# Substitutions in an antibody Fv designed against an AbrB/MazE/SpoVT family protein

The target was an AbrB/MazE/SpoVT family DNA-binding domain-containing protein from Euryarchaeota. Its site combined strands rich in basic residues with a loop bearing a tryptophan.

Target sequence: MEKQLKVRKNSTVEDGAVRLSTKLLEELGISAGDMIEVVNSHISKKMRVEELDWMSKKEIELNENEIKNLETKEKAYLTIRL

Starting Fv: VH: QVQLQESGPGLVKPSETLSLTCTVSGGSISIDDYYWGWIRQPPGKGLEWIGSIESDGDTDYNPSLKSRVTISVDTSKNQFSLKMNSMTAADTAVYYCAREEKSPLGENPGYNVEVFDYWGQGTLVTVSS VL: QSALTQPPSVSGAPGQRVAISCTGSSANPGLLKFVHWYQQLPRTAPKLLIYGNNDRPSGVPDRFSGSQSGTSASLVITGLQPEDEADYFCQSIDPDDDYLVFGTGTKVTVL

In silico complex, binder last:
């Protein structure tokens, strides 16, 4: 299963993690702490899920280091794979 | 100090398309990281969010209006626009554009807490033959 | 889709306290985690009055305050003044659909 999400930079997300909404986690049947594949074009990385209640389910948050590692930017799209 | 100004016709015939433009001054749609929204208020009634747009063209719409609404942005003109098809008498309202702050409580955590901090003065649109 | 429900009107004499409720539905009880309030003076655009339940923008007097508890939020006006006669709207976002919801509105009358 794949989902495209819009990047939002957030310095409080830990290295190696992405933050997703609680509602999106429920729809995808995954939990905080699970590992998912995050993909940008030719780059993929397994990343740990952090959750936030009251976050947009259309967005994916990650810190500046992971944005650089995935060669992406704020407002670009990333794909997540389960 | 950001200012928003609605422009467009005040009279629309039934079944025709409403087209409104909001001009932003004192700020930049392409540089400033906000949503840009349209809200309407029928005379003597409450407020209804129509939709919002980001500088990259991503939109969110009120589900009850989505089938006949298009919001667009022209960053080179610092404007965003509303088109609403198939207008009826029920669409007579004051139409506001507004700036929508994404993170009024800060980014830690990044709650989805969207609030309209600057509003245009509104423009009355009457749907009549 | 559920709305935020407000009483249609409240009234008070100058100097009194009035409270305006904003109630979510049982289907969307979380709609009230973060509630904003707008004041609309007659024939004017709405103005942001309270955001994030109880934060005031610069220039809003401290006689306006907000609170949130469970499925209800409140705007409180103490020391009611004639210029407070206006319509008041709560607003939140529906977290399930990412869409903005205004309350039904409350007219405050100063007696």
């Amino acid at each position: 299963m794949e989902k495209q999400l819009k990047v939002r930079k957030n310095s409080t997300v830990e290295d190696g993690a992405v933050r997703l909404s609680t509602k999106l986690l429920e729809e995808l049947g995954i939990s905080a702490g699970d590992m998912i594949e995050v993909v940008n074009s030719h780059i993929s990385k397994k990343m740990r899920v952090e959750e936030l209640d009251w976050m947009s389910k259309k967005e994916i948050e990650l810190n500046e280091n992971e944005i650089k590692n995935l060669e992406t930017k704020e407002k670009a799209y990333l794909t997540i794979r389960l | 100090q950001v200012q928003l100004q609605e422009s467009g016709p005040g009279l629309v015939k039934p079944s025709e398309t409403l087209s409104l433009t909001c001009t932003v001054s004192g700020g930049s749609i392409s540089i400033d990281d906000y949503y840009w929204g349209w809200i309407r208020q029928p005379p003597g009634k409450g407020l209804e969010w129509i939709g919002s747009i980001e500088s990259d063209g991503d939109t969110d719409y009120n589900p009850s209006l989505k089938s006949r609404v298009t919001i667009s942005v022209d960053t080179s003109k610092n404007q965003f626009s509303l088109k609403m098809n198939s207008m009826t008498a029920a669409d007579t309202a004051v139409y506001y554009c507004a700036r929508e702050e994404k993170s009024p409580l800060g980014e830690n955590p990044g709650y989805n807490v969207e609030v309209f901090d600057y509003w245009g003065q509104g423009t009355l649109v009457t749907v009549s033959s | 889709q559920s709305a935020l429900t407000q009483p249609p009107s409240v009234s008070g004499a100058p100097g009194q306290r009035v409270a305006i409720s904003c109630t979510g539905s049982s289907a969307n009880p979380g709609l009230l985690k973060f509630v904003h309030w707008y004041q609309q003076l007659p024939r004017t655009a709405p103005k942001l009055l309270i955001y994030g339940n109880n934060d005031r923008p610069s220039g809003v007097p401290d006689r306006f305050s907000g609170s949130q508890s469970g499925t209800s939020a409140s705007l409180v006006i103490t020391g009611l003044q004639p210029e407070d006669e206006a319509d008041y709207f709560c607003q939140s976002i529906d977290p399930d659909d990412d869409y903005l919801v205004f309350g039904t509105g409350t007219k405050v009358t100063v007696l």

Nothing was tested at the bench, and all structures and changes in binding were computed predictions. Binder residues are marked HC (heavy chain) or LC (light chain), and unmarked residues belong to the target. Numbering runs sequentially along each chain, without an antibody scheme.

At the start, acidic residues in CDR-H1 and CDR-H2 paired with K6, K58 and K75, while CDR-H3 and the light chain gathered around W54. Each round modified the running best and was compared with it.

## The W54 loop and the K6 strand

Round 1 tested LC L31D + LC D98Y. LC L31 had grazed W54, and LC D98 had hydrogen-bonded to S56. Following these substitutions, the binder was predicted to bind far less tightly. It could not be placed reliably, but a new charge near W54 or a bulky ring beside S56 may have disturbed the fit.

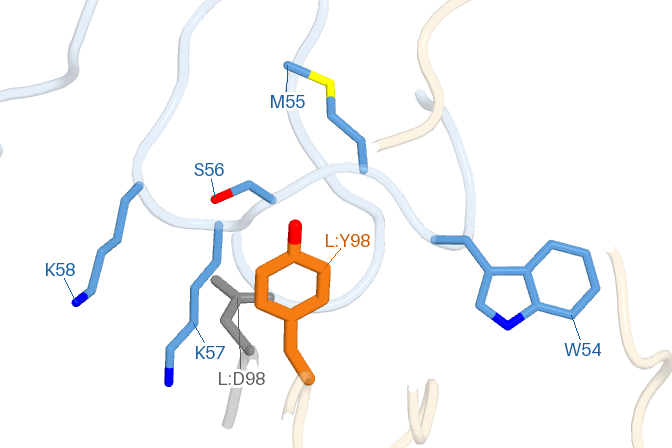
LC D98Y beside target residues W54 to K58, with the old side chain gray, the new one orange and the target's residues blue. In every panel, a dashed line is a polar contact in that particular model; the text counts only contacts that most of the models share.

Round 2 combined HC D58L + HC E107D. HC D58 had formed a salt bridge with K6 and a hydrogen bond to Y77, and HC E107 a backbone hydrogen bond with N10. As a result of the pair, predicted affinity was lost. No dependable structure emerged, though giving up the K6 and Y77 contacts without compensation was a plausible cause.

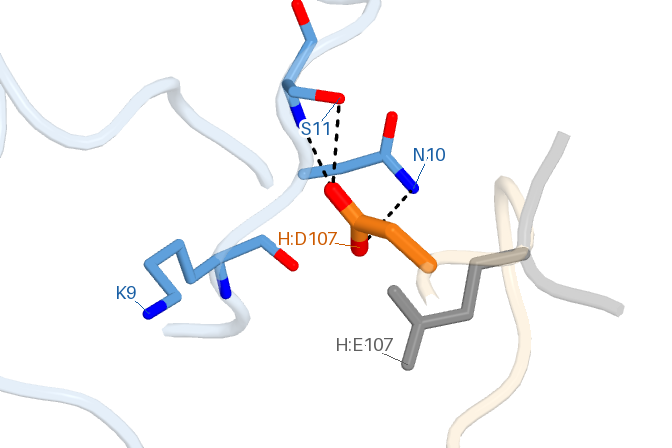
HC E107D with target K9, N10 and S11.

Round 3 introduced HC E54Y + HC Y111I + LC F34Y. HC E54 had paired with K6, HC Y111 had rested against L52 and W54, and LC F34 had also touched W54. With these swapped in, the design ended up a far weaker binder in the model. Its placement was uncertain. Losing both a salt bridge and an aromatic contact probably weakened two parts of the interface at once.

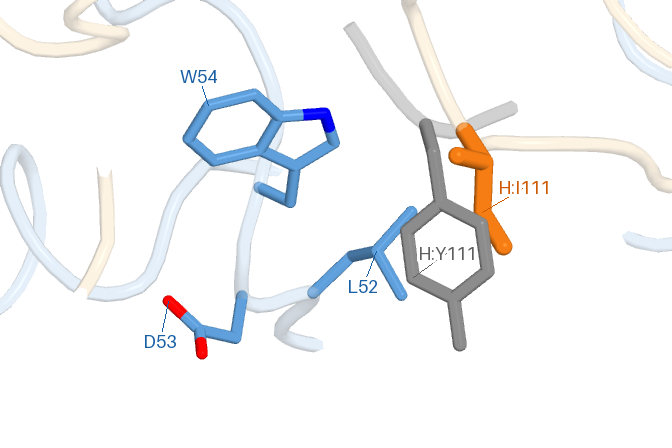
HC Y111I with target L52, D53 and W54.

In round 4, HC E54L + HC D56S removed two carboxylates that had both paired with K6. Following this change, binding was expected to be much looser. No reliable complex was obtained, but the result suggested that this lysine needed its cluster of acidic partners.

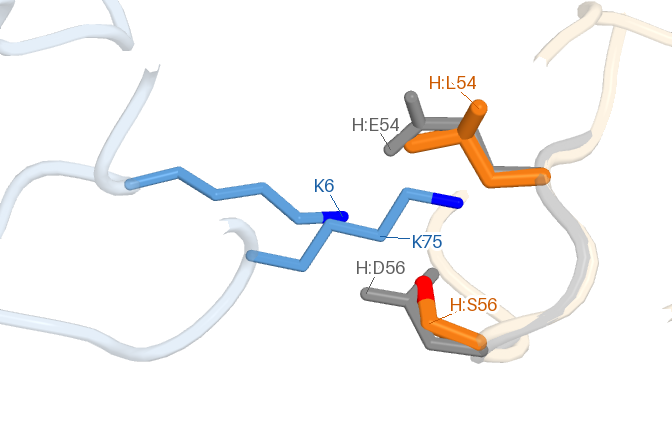
HC E54L + HC D56S near target K6 and K75, with the variant laid onto the earlier design's pose.

## CDR-H3 and the light-chain loops

Round 5 tested HC E107G + HC G110E + LC I93W. HC E107 had held the backbone hydrogen bond with N10, HC G110 had only brushed the target, and LC I93 had lain against W54. As a result of these substitutions, predicted affinity was gained, and the variant became the running best. HC E110 took over the N10 bond and met L52, while LC W93 covered both W54 and S56. Nearby, HC Y111 gained a hydrogen bond to D53, HC K102 paired with E59, and HC P109 shifted from L52 to T12. Fuller packing probably helped, although no single substitution could be credited.

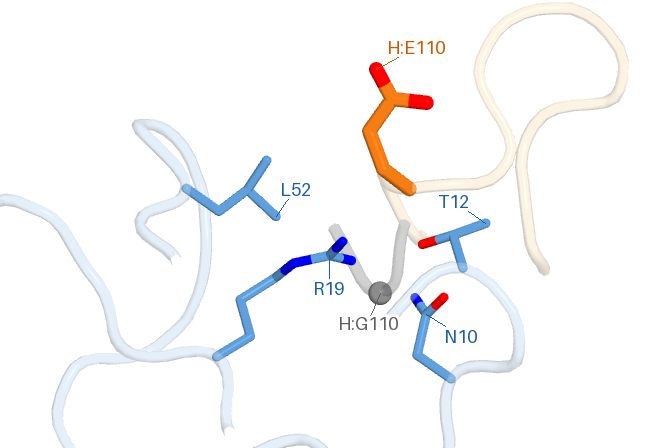
HC G110E with target N10, T12, R19 and L52, with the earlier binder laid onto the variant's pose.

Round 6 made HC D56S + HC Y111L, replacing a partner of K6 and the tyrosine that contacted L52, D53 and W54. Swapping these in left a far weaker predicted binder, with no trustworthy placement. Leucine lacks tyrosine's ring and hydroxyl, and serine lacks aspartate's charge, so either loss could have been responsible.

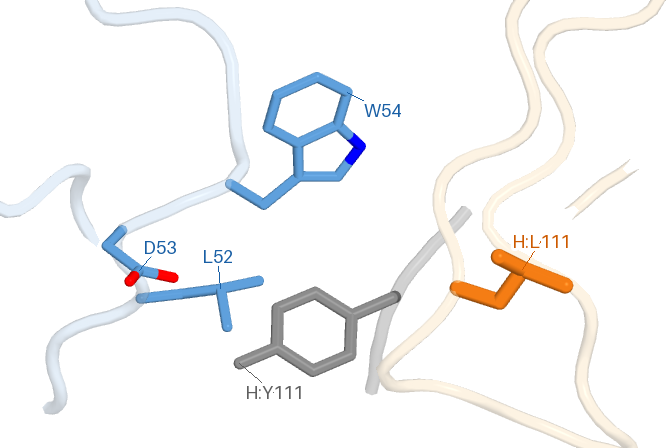
HC Y111L with target L52, D53 and W54.

Round 7 combined HC K102R + LC W93F. HC K102 had paired with E59 while lying near the like-charged R8, and LC W93 had covered W54 and S56. Following these substitutions, the binder was predicted to hold the target far less tightly. Its contacts could not be resolved, but phenylalanine may have been too small to replace the indole.

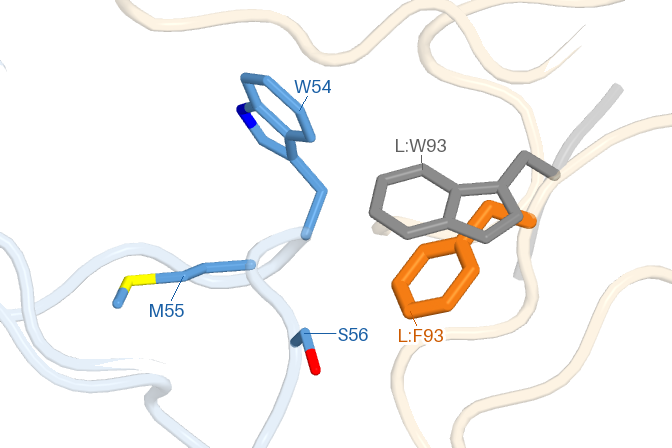
LC W93F with target W54, M55 and S56.

Round 8 introduced HC Y35W + HC P109N + LC P95N. HC Y35 had hydrogen-bonded to R8, and the prolines had rested on T12 and W54, respectively. As a result, much of the computed affinity was lost, and the binding geometry became uncertain. Removing the prolines may have loosened both loops, and tryptophan offered R8 no hydroxyl.

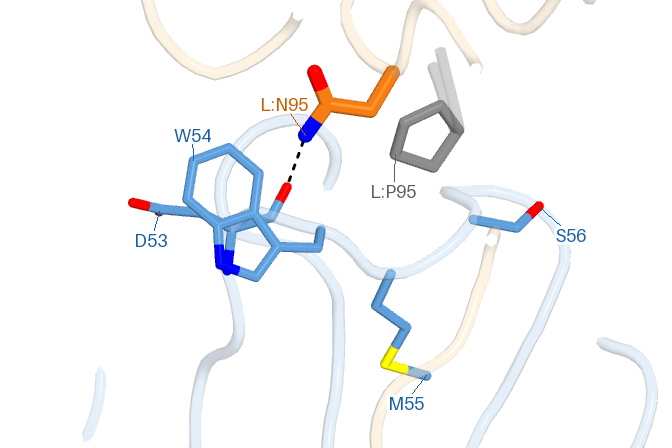
LC P95N with target residues D53 to S56.

Round 9 tested HC K102R + HC S103T. The lysine had paired with E59 near R8, whereas the serine by then had no lasting contact. With these swapped in, the design ended up a stronger predicted binder, and both were carried forward. HC R102 bridged to both E59 and E61 and lay against R8 despite their like charges, while HC T103 stayed clear of the target. The broad guanidinium group was the likelier contributor, which also pointed to LC W93F as the liability in round 7.

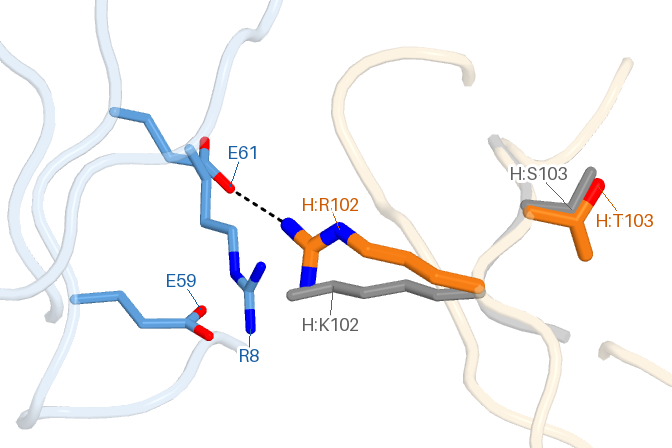
HC K102R + HC S103T with target R8, E59 and E61.

In round 10, LC L32G + LC Y99V shrank two residues that had made no persistent contact with the target. Following this change, binding was predicted to be far weaker, and the variant could not be positioned with confidence. Direct contacts did not explain the result, though these residues may have supported the loops around W54.

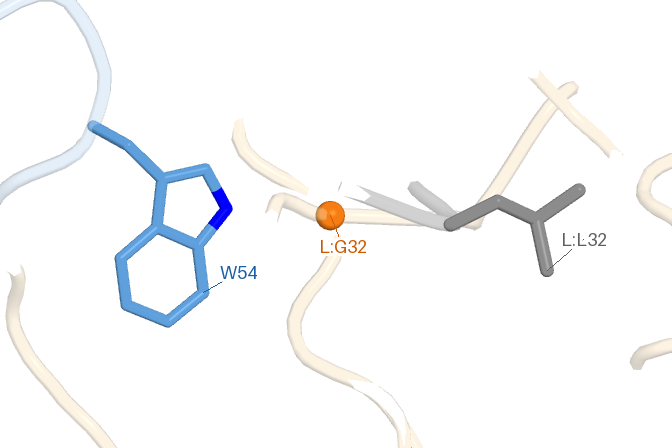
LC L32G near target W54, with the variant laid onto the earlier design's pose.

## The surfaces around K75 and L52

Round 11 combined HC S55E + HC D58S. HC S55 had only skimmed K75, and HC D58 had engaged K6 and Y77. As a result of the pair, predicted affinity was neither appreciably gained nor lost, and the running best stood. HC E55 formed a salt bridge with K75, whereas HC S58 scarcely reached K6 or Y77. R8 also switched partners from HC E54 to HC D33. The gains and losses plausibly cancelled.

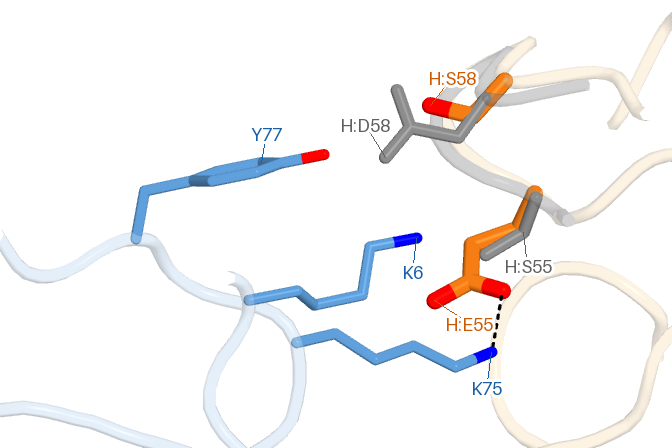
HC S55E + HC D58S with target K6, K75 and Y77.

Round 12 restored two starting residues through HC E110G + LC W93I. HC E110 had contacted N10 and L52, and LC W93 had spanned W54, M55 and S56. Swapping the originals back produced a far weaker binder in the model, without a reliable structure. This suggested that one or both positions had contributed in round 5, and that HC E107G alone was insufficient.

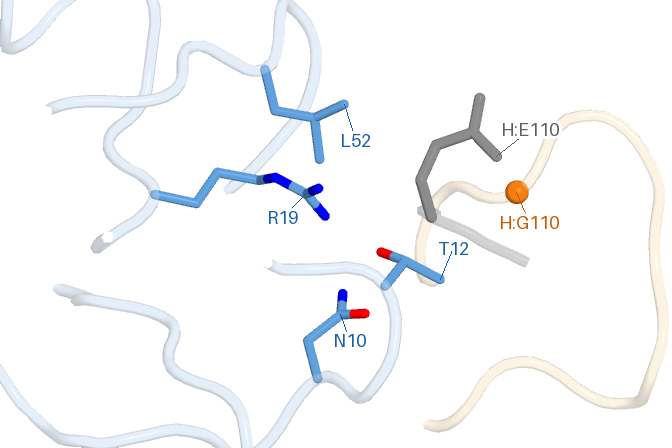
HC E110G with target N10, T12, R19 and L52, with the variant laid onto the earlier design's pose.

Round 13 tested HC S55D + HC L105V + HC G106K. Of the old residues, only HC S55 had reached the target, lightly touching K75. Following these substitutions, the binder was predicted to bind more tightly, and all three were kept. HC D55 formed a salt bridge with K75, while the other two made no stable contact. The likely benefit was an added charge pair that, unlike in round 11, came with HC D58 intact.

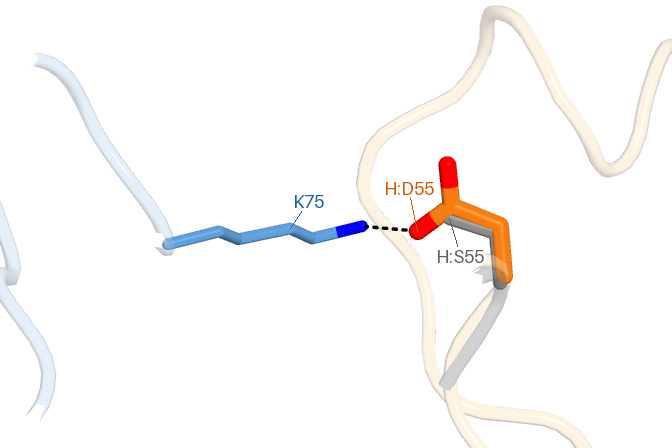
HC S55D with target K75.

Round 14 introduced HC D55E + HC R102H + HC Y111W. The aspartate had paired with K75, the arginine had contacted R8 and E61, and the tyrosine had lain along L52, D53 and W54. As a result of these changes, modelled affinity was lost. HC E55 retained its salt bridge, but HC H102 lost E61 and hardly met R8. HC W111 kept the hydrogen bond to D53 but packed only against L52 and W54. The shorter, largely neutral histidine seemed the likeliest cause.

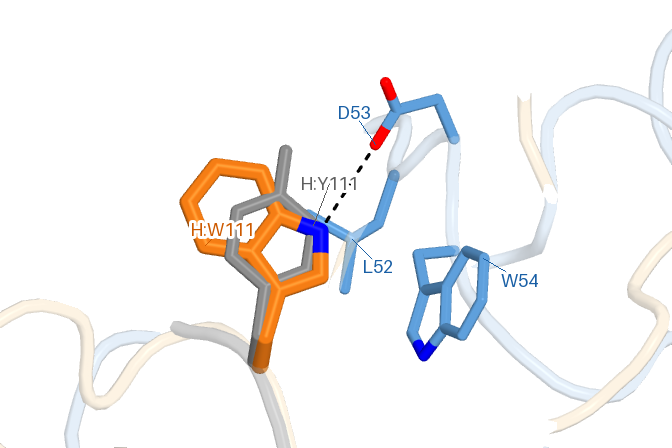
HC Y111W with target L52, D53 and W54.

Round 15 made HC Y34L + LC D55E. HC Y34 had grazed K75, and LC D55, in CDR-L2, had no regular partner on the target. With these swapped in, the design ended up a stronger predicted binder and became the running best. Neither new residue steadily touched the target, but HC D32 replaced HC D33 as a partner of K75. CDR-H1 may have settled differently, although the contacts did not clearly account for the gain.

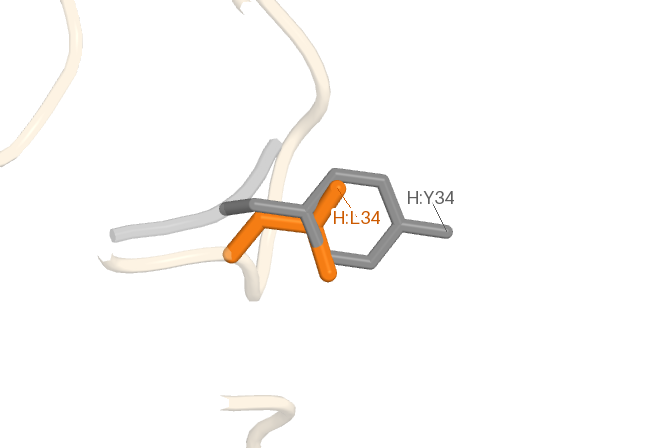
HC Y34L, with no target residue close enough to be drawn.

## The loops bearing T12 and K58

Round 16 combined HC S30D + HC E110K. HC S30 had made no lasting contact, while HC E110 had met N10 and L52. Following these substitutions, the binder was expected to bind about as tightly as the running best, which was retained. HC K110 preserved the backbone hydrogen bond and the L52 packing and also reached T12, while LC K33 came against D53. Charge therefore seemed to matter little at HC position 110.

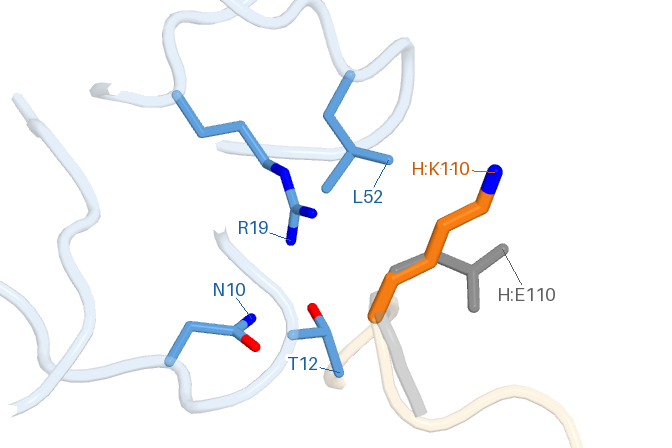
HC E110K with target N10, T12, R19 and L52.

Round 17 tested HC P109L + LC D98V. The proline had rested on T12, and the aspartate had by then formed a salt bridge with K58. As a result of the pair, computed affinity fell. HC L109 only brushed N10 and T12, and LC V98 held no steady contact, so both substitutions may have contributed.

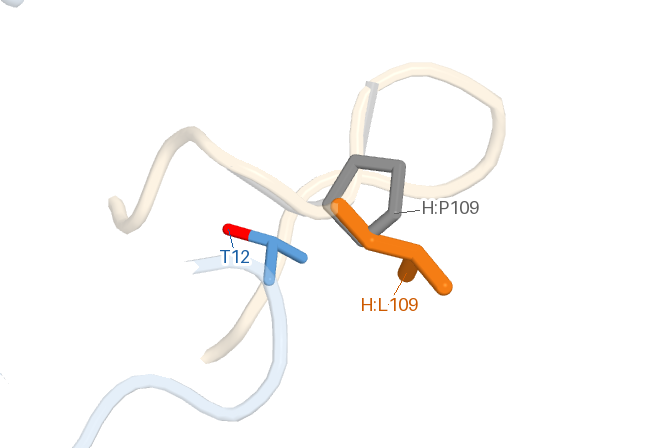
HC P109L with target T12.

In round 18, HC D60K + LC D98V replaced two aspartates that had both paired with K58. Swapping these in gave a weaker predicted binder. HC K60 found no stable partner, and LC V98 merely skimmed S56. Depriving K58 of its acidic partners was the probable cause.

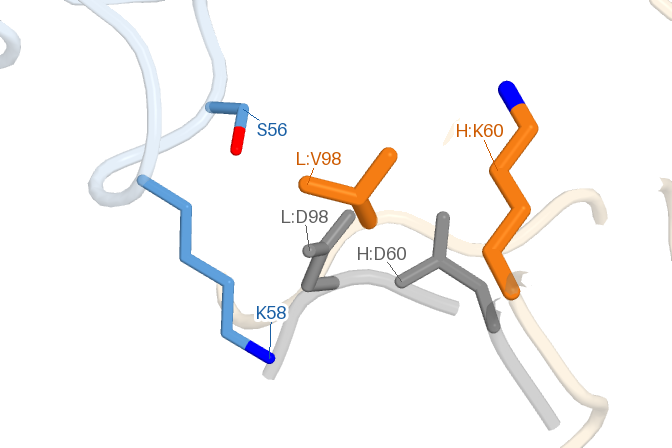
HC D60K + LC D98V with target S56 and K58.

## The interface as a whole

The best design overall came from round 15 and was predicted to bind far more tightly than the start, with a confidently modelled interface. It carried HC Y34L + HC S55D + HC K102R + HC S103T + HC L105V + HC G106K + HC E107G + HC G110E + LC D55E + LC I93W.

Final Fv: VH: QVQLQESGPGLVKPSETLSLTCTVSGGSISIDDLYWGWIRQPPGKGLEWIGSIEDDGDTDYNPSLKSRVTISVDTSKNQFSLKMNSMTAADTAVYYCAREERTPVKGNPEYNVEVFDYWGQGTLVTVSS VL: QSALTQPPSVSGAPGQRVAISCTGSSANPGLLKFVHWYQQLPRTAPKLLIYGNNERPSGVPDRFSGSQSGTSASLVITGLQPEDEADYFCQSWDPDDDYLVFGTGTKVTVL

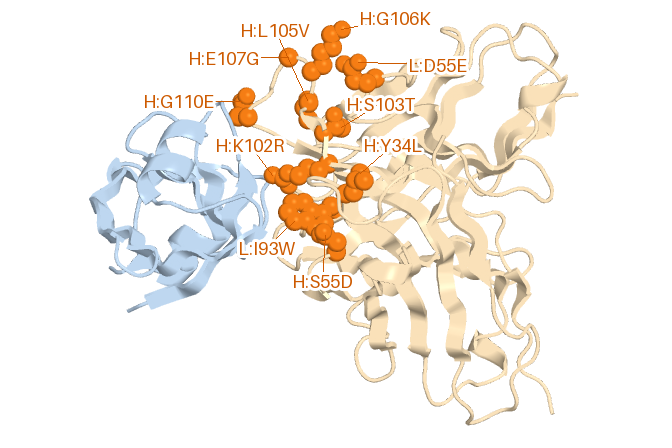
The whole final complex, with the target pale blue, the binder pale orange and the side chains that differ from the start as orange spheres.

The predictions favored carboxylates facing the target's lysines: HC E54, HC D56 and HC D58 at K6, HC D32 and HC D55 at K75, and HC D60 and LC D98 at K58. The acidic E61 was instead best served by HC R102. Around W54, they favored a ring-rich enclosure of HC Y111, LC F34, LC W93 and LC P95, with the tyrosine also hydrogen-bonding to D53. Proline suited HC position 109 against T12, and a long side chain of either charge suited HC position 110 against L52.

By the same predictions, the changes to avoid were removing acidic partners without compensation, shrinking the aromatics at HC Y111 or LC W93, replacing the contacting prolines, and trimming LC L32 and LC Y99 merely because they lacked target contacts. Since every round combined substitutions, these preferences for individual positions remained inferences.